# Side-chain choices in a nanobody against a YheU family protein

The target, a YheU family protein from Gammaproteobacteria: MSGRFVEVPHRMLPGETLDALLEAFVTRQGYDTTDTGDGMRGWVGQLKRQLERGELVIAHDLETETTEVMTLTQWRAFGRDLADDEEG

The starting nanobody (VHH): QVQLQESGGGLVQPGGSLRLSCAASGFTYITLFDYWVRQAPEKGLEWVSVIYASGDETYYADSVKGRFTVSRDNAKNTLYLQMNSLKPEDAAQYYCAKLVNIPGYSLQNVRGQGTQVTVSS

In silico complex, binder last:
């Protein structure tokens, strides 16, 4: 792995910051906010549950200095090897 | 606005050691992690080391693992990089950086102006 991506564990983020990050992700993905009964909050809630289950990863790209939300599959394809340092 | 200032660079012989420091000043936001990147002439940024705000988790690029150690002194608001067994390929401008949380906004990177490390016999 190139090592340019670093995981930002979601539990390290203040709630306001996590919400803003996930809202930006929802907007960027073009999700239909009418499907969840509460729109944006519904999608953000689903993303939080996926983060808690390890299905999503928040990743920071050290070379472009951007933060992205990605699936575990995407993380493994781009990514940082989690086996050495992050079993905690 | 937080500002970062690196120091401790210089000329060292192969196999030698240097300790870089990164002092933070100005407005202080919550830091998520600190990191070191470097840039050699005609190359892009290469990450070197990351330390999380907790101080318990550190990561190193394969090219420096076992030779470099990142640490932080929270009381002094200073990040360190101890560089041992230096090689010519380690010569670069070294930058410290932070990923910080700004209340009401997304995450923001802050990066210093850098300090030069030169390795030559």

The site spans a strand surface around target Val6, His60 and Glu65, neighbouring loops bearing Leu13, Pro14 and Leu62, and helical residues Met12, Glu16 and Thr17. All three binder CDRs and part of the framework meet it.

Every structure and binding effect here is computed, not measured. Numbering is sequential along each chain, without an antibody scheme. Each step mutates the working design, the best binder so far.

## Leu32→Trp, Tyr35→Lys, Tyr52→Asn

Problem: Binder Leu32 grazes target Met12 and Leu13. Tyr35 touches target Leu62 and hydrogen-bonds to Glu65; Tyr52 touches target Val6 and bonds to the Glu7 backbone. What does replacing all three do?

Solution: The variant ranks far lower. It has no reliable pose, but losing two rings that both pack and hydrogen-bond is a plausible cost.

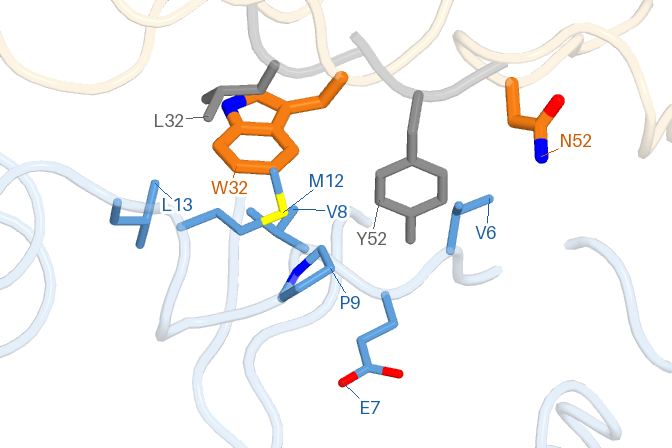
Leu32→Trp and Tyr52→Asn, old side chains gray and new orange, with target Val6, Glu7, Met12 and Leu13 in blue. Throughout, dashed lines are the polar contacts of just the one model drawn; a bond that most other predictions lack is treated as absent in the text.

## Asn101→Tyr, Ser106→Gly, Gln108→Asn

Problem: In CDR3, Asn101 touches target Pro14 and hydrogen-bonds to Thr17, while binder Ser106 and Gln108 lack steady partners. Do these mutations matter?

Solution: The ranking hardly moves, and the working design stays. Tyr101 rests against target Pro14 and Thr17 without the hydrogen bond, suggesting that packing can replace it.

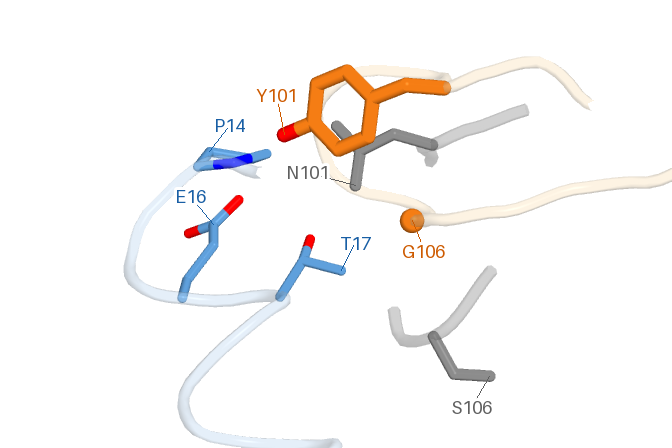
Asn101→Tyr and Ser106→Gly near target Pro14, Glu16 and Thr17.

## Tyr52→Val, Thr58→Val, Leu107→Tyr

Problem: In CDR2, Tyr52 holds target Val6 and Glu7, while Thr58 makes no lasting contact. CDR3's Leu107 nestles among target Leu13, Thr17 and Thr67. How does this trio fare?

Solution: It is expected to hurt. No dependable pose emerges; valine may be too short at 52, or tyrosine too bulky at 107.

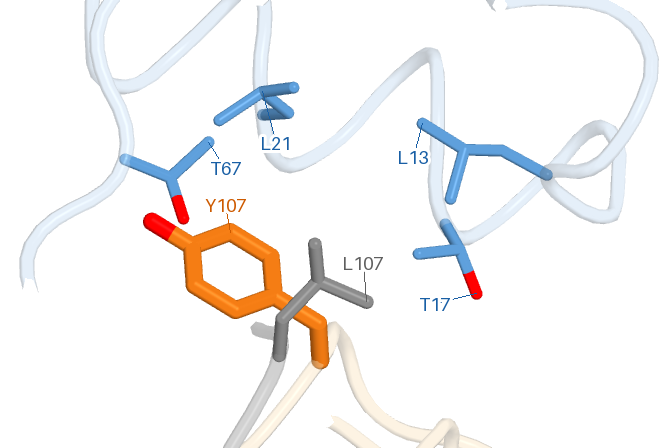
Leu107→Tyr with target Leu13, Thr17, Leu21 and Thr67.

## Tyr52→Gly, Leu99→Ile

Problem: Tyr52 covers target Val6, and CDR3's Leu99 leans on target His60. What follows from removing one side chain and moving the other's branch?

Solution: Binding is much less likely, by the model. The pose is uncertain, though glycine presumably cannot replace the ring's packing.

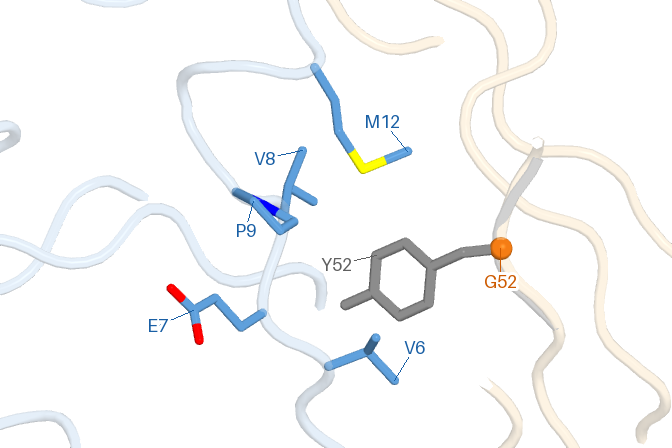
Tyr52→Gly laid onto the earlier pose, near target Val6, Glu7 and Pro9.

## Tyr52→Asn, Asn101→Gln, Gly104→Val

Problem: These binder residues hydrogen-bond to target Glu7, Thr17 and Glu16 respectively, Gly104 through its backbone. What happens when all three change?

Solution: The design ranks much lower, with no trustworthy pose. Asparagine offers little nonpolar surface at 52, and valine may restrict the loop at 104.

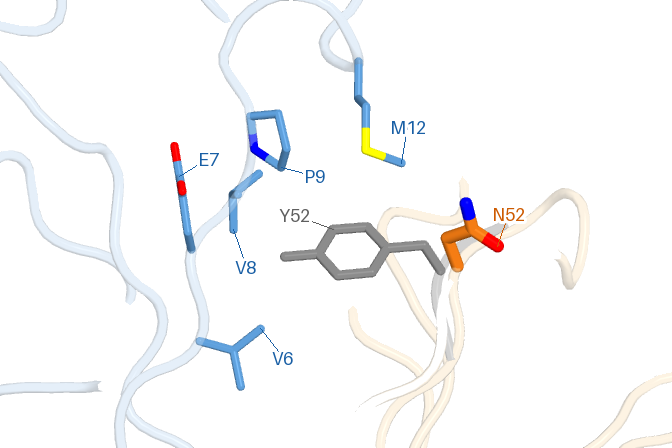
Tyr52→Asn superimposed on the earlier pose, beside target Val6 and Glu7.

## Phe33→Gln, Leu99→Ile, Tyr105→Arg

Problem: CDR1's Phe33 lies against target Val6 and His60, Leu99 shares target His60, and Tyr105 brushes target Thr17. Do the replacements help or hurt?

Solution: They are expected to hurt greatly. Without a settled pose, disturbed packing around target His60 is only a guess.

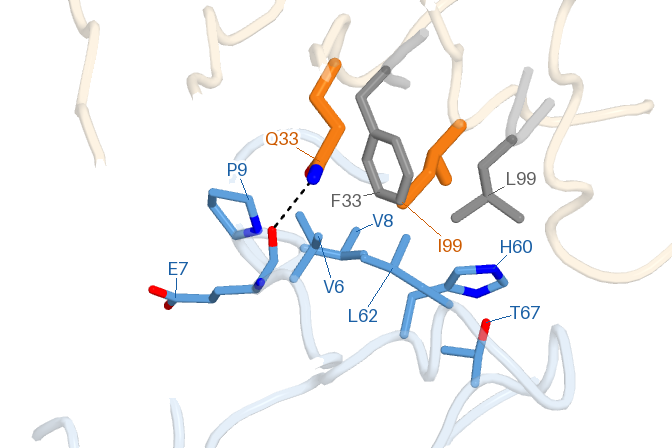
Phe33→Gln and Leu99→Ile with target Val6, His60 and Leu62.

## Leu32→Arg, Val50→Leu

Problem: Leu32 skims target Met12 and Leu13, and CDR2's Val50 touches target Val6. What do added charge and bulk bring?

Solution: This pair ranks lower, so the start remains the working design. The binder cannot be placed confidently; arginine may suit the nonpolar patch poorly.

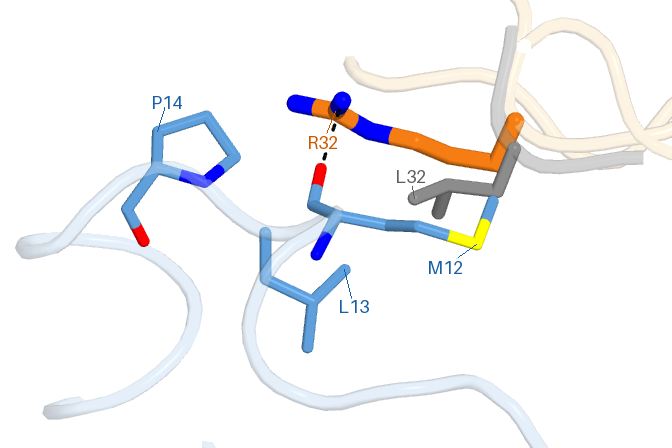
Leu32→Arg beside target Met12, Leu13 and Pro14.

## Leu32→Ile, Ser54→Asp

Problem: Leu32 only just reaches target Met12 and Leu13, and CDR2's Ser54 has no steady partner. How does this pair compare?

Solution: It ranks far higher and becomes the working design. Both new residues pack against target Met12, and binder Phe33 gains target Leu62. A closer fit around the methionine probably contributes, though neither mutation is tested alone.

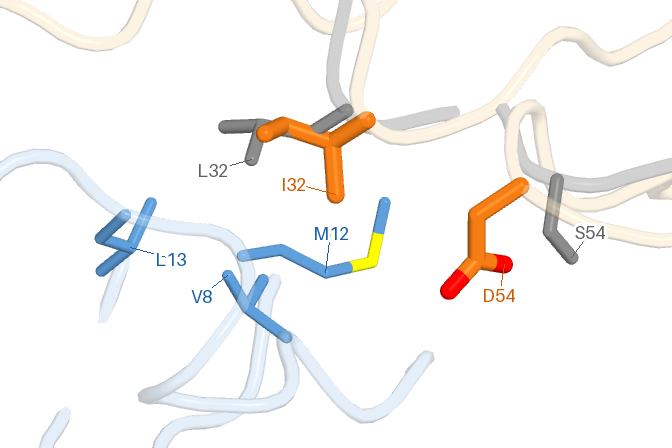
Leu32→Ile and Ser54→Asp with target Val8, Met12 and Leu13.

## Ile32→Tyr, Tyr59→Leu, Asn109→Lys

Problem: Ile32 touches target Met12, and CDR2's Tyr59 target Met1. CDR3's Asn109 hydrogen-bonds to target His60 and touches Glu65. What is the effect of exchanging them?

Solution: The variant is far less likely to bind, by the model. Tyr32 reaches target Val8, Met12 and Leu13, and Lys109 forms a salt bridge with target Glu65. Losing the target His60 bond and Met1 packing may outweigh those gains.

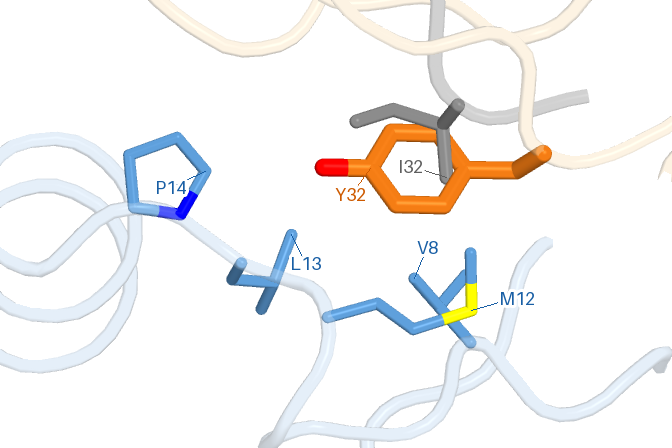
Ile32→Tyr near target Val8, Met12 and Leu13.

## Phe33→Leu, Tyr35→Leu

Problem: Phe33 contacts target Val6, His60 and Leu62; Tyr35 also meets target Leu62. What if both CDR1 rings become leucine?

Solution: The change is expected to help and is carried forward. The pose shifts: Leu33 makes only glancing contacts, Leu35 meets target Val6, and binder Val37 and Leu45 take over target Leu62. The benefit may come from this reseating.

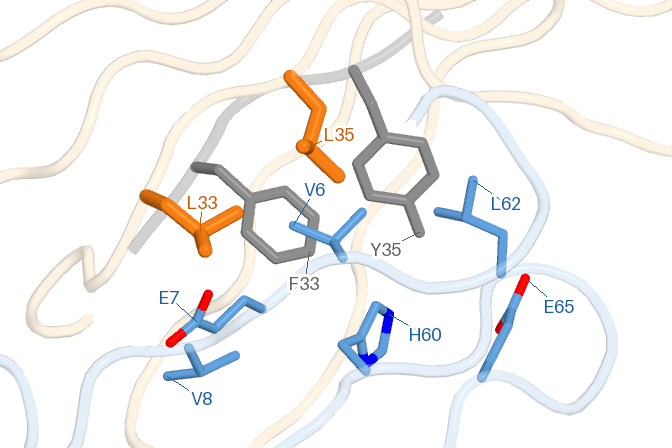
Phe33→Leu and Tyr35→Leu with target Val6, His60 and Leu62.

## Ile32→Tyr, Leu107→Arg

Problem: Ile32 now rests on target Leu13, and Leu107 on target Leu13, Thr17 and Thr67. How do larger, more polar residues fare?

Solution: They rank far lower. Tyr32 touches target Leu13 and Pro14, but Arg107 merely grazes target Glu65. Vacating leucine's nonpolar niche is a likely cost.

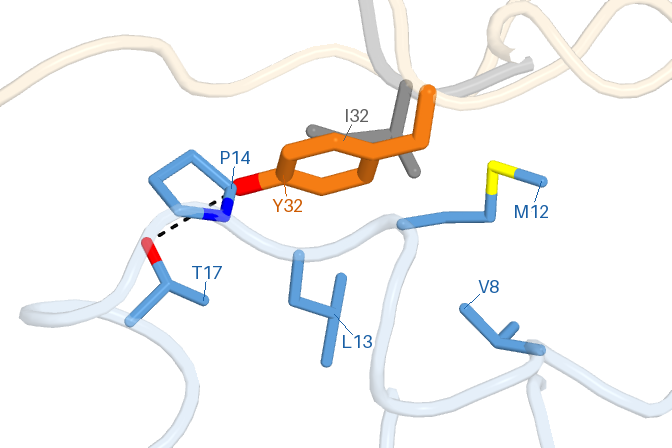
Ile32→Tyr beside target Met12, Leu13 and Pro14.

## Leu33→Phe, Tyr105→Arg

Problem: Leu33 brushes target Val6, Glu7 and Val8, while Tyr105 lies against target Glu16. What comes of restoring one ring and removing another?

Solution: The ranking is about level, and neither mutation is kept. Phe33 regains target Val6 and His60, and Arg105 pairs with target Glu23. A lost salt bridge between binder Glu57 and target Arg11 may offset this.

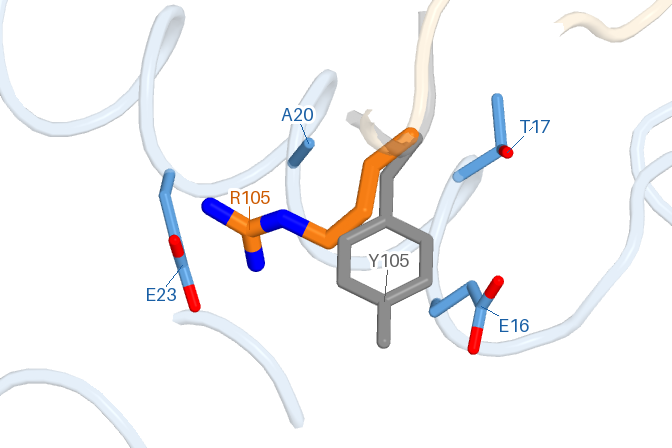
Tyr105→Arg with target Glu16, Ala20 and Glu23.

## Ile32→Phe, Asp54→Leu

Problem: Ile32 touches target Leu13; Asp54 touches target Met12 and now forms a salt bridge with Arg11. What does more hydrophobic surface do?

Solution: It is expected to hurt badly. Phe32 spreads over target Met12, Leu13 and Pro14, and Leu54 keeps target Met12. However, target Arg11 loses its bridges to binder positions 54 and 57, which extra packing apparently cannot repay.

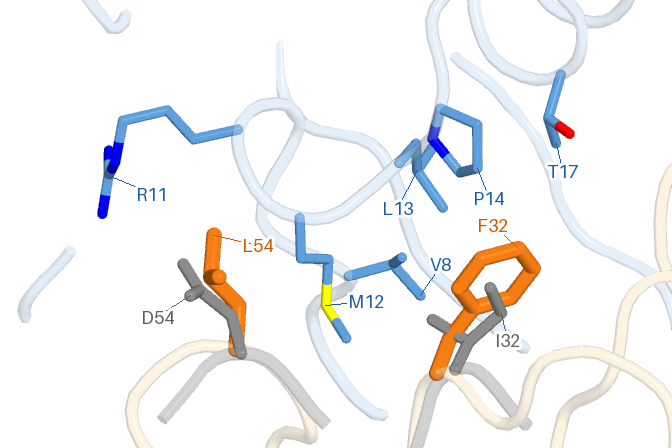
Ile32→Phe and Asp54→Leu near target Arg11, Met12 and Leu13.

## Leu35→Tyr, Tyr52→Met, Asn101→Leu

Problem: Leu35 touches target Val6. Tyr52 bonds to the target Glu7 backbone and covers Pro9 and Met12, while Asn101 bonds to target Thr17. Where does this combination rank?

Solution: It ranks higher and becomes the working design. In a shifted pose, Tyr35 hydrogen-bonds to target His60 and touches Leu62, Leu101 packs against target Pro14 and Thr17, and Met52 makes only light contact. The new interactions seem to compensate for the ring at 52.

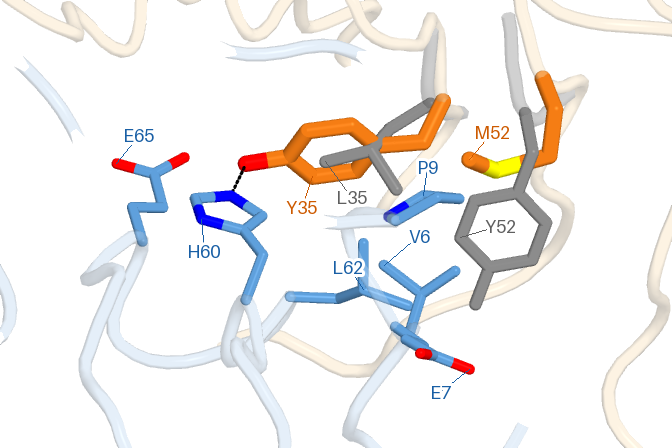
Tyr52→Met and Leu35→Tyr, with the old binder laid onto the new pose, near target Val6, Glu7, His60 and Leu62.

## Tyr105→Asn, Asn109→Tyr

Problem: Tyr105 covers target Pro14 and Glu16, and Asn109 hydrogen-bonds to target His60 and Glu65. What if they trade side chains?

Solution: By the model, binding becomes far less likely. The pose moves, Asn105 bonds to target Glu16 but leaves Pro14, and Tyr109 simply rests on target His60. Binder Tyr35 also loses that histidine, so a broken polar network may be responsible.

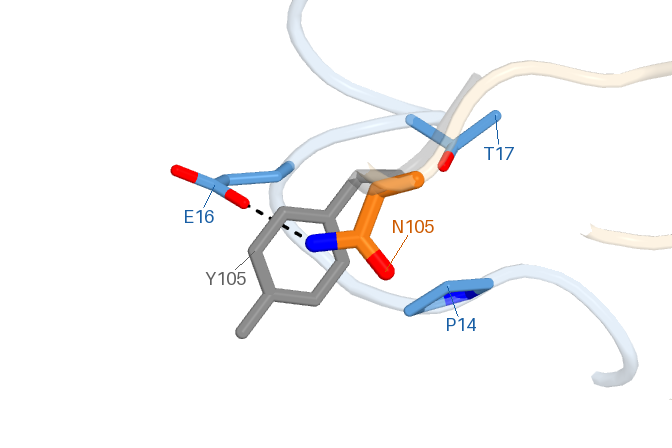
Tyr105→Asn with target Pro14, Glu16 and Thr17.

## Ile32→Met, Tyr35→Ser

Problem: Ile32 contacts target Val8, Met12 and Leu13, while Tyr35 engages target His60 and Leu62. How do a flexible chain and a small hydroxyl compare?

Solution: They rank lower and are dropped. Met32 retains only target Met12, and Ser35 scarcely reaches target Leu62, probably being too short to bond to His60.

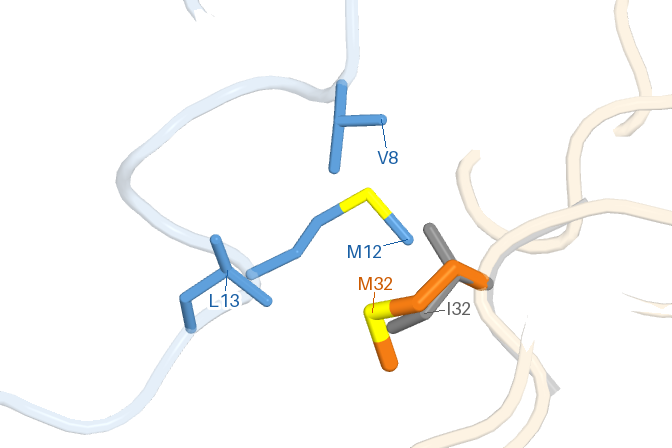
Ile32→Met beside target Val8, Met12 and Leu13.

## What the target wants

The best design overall: QVQLQESGGGLVQPGGSLRLSCAASGFTYITILDYWVRQAPEKGLEWVSVIMADGDETYYADSVKGRFTVSRDNAKNTLYLQMNSLKPEDAAQYYCAKLVLIPGYSLQNVRGQGTQVTVSS

It carries Leu32→Ile, Phe33→Leu, Tyr52→Met, Ser54→Asp and Asn101→Leu, with Tyr35 restored. It ranks far above the start, and its predicted interface is confident.

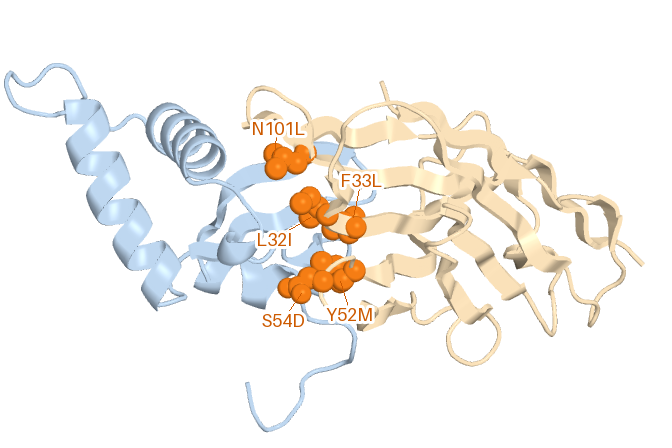
The final complex, target pale blue and binder pale orange, with side chains that differ from the start as orange spheres.

The predictions favor medium-sized aliphatic binder residues on the target's nonpolar patches: Ile32 against target Val8, Met12 and Leu13, Leu101 against Pro14 and Thr17, Leu107 among Leu13, Thr17, Leu21 and Thr67, and Leu99 on His60. Binder Trp47 and Tyr105 add aromatic packing on target Leu62 and Pro14 respectively.

They also favor polar partners for target His60 and Glu65, supplied by binder Tyr35, Asn109 and Arg111, and aspartate at binder position 54, near target Arg11 and Met12.

Because mutations come in groups, the warnings are inferences. In the binder, the predictions disfavor aromatic or charged residues at 32, tyrosine or arginine at 107, lysine or tyrosine at 109, and short side chains at 52.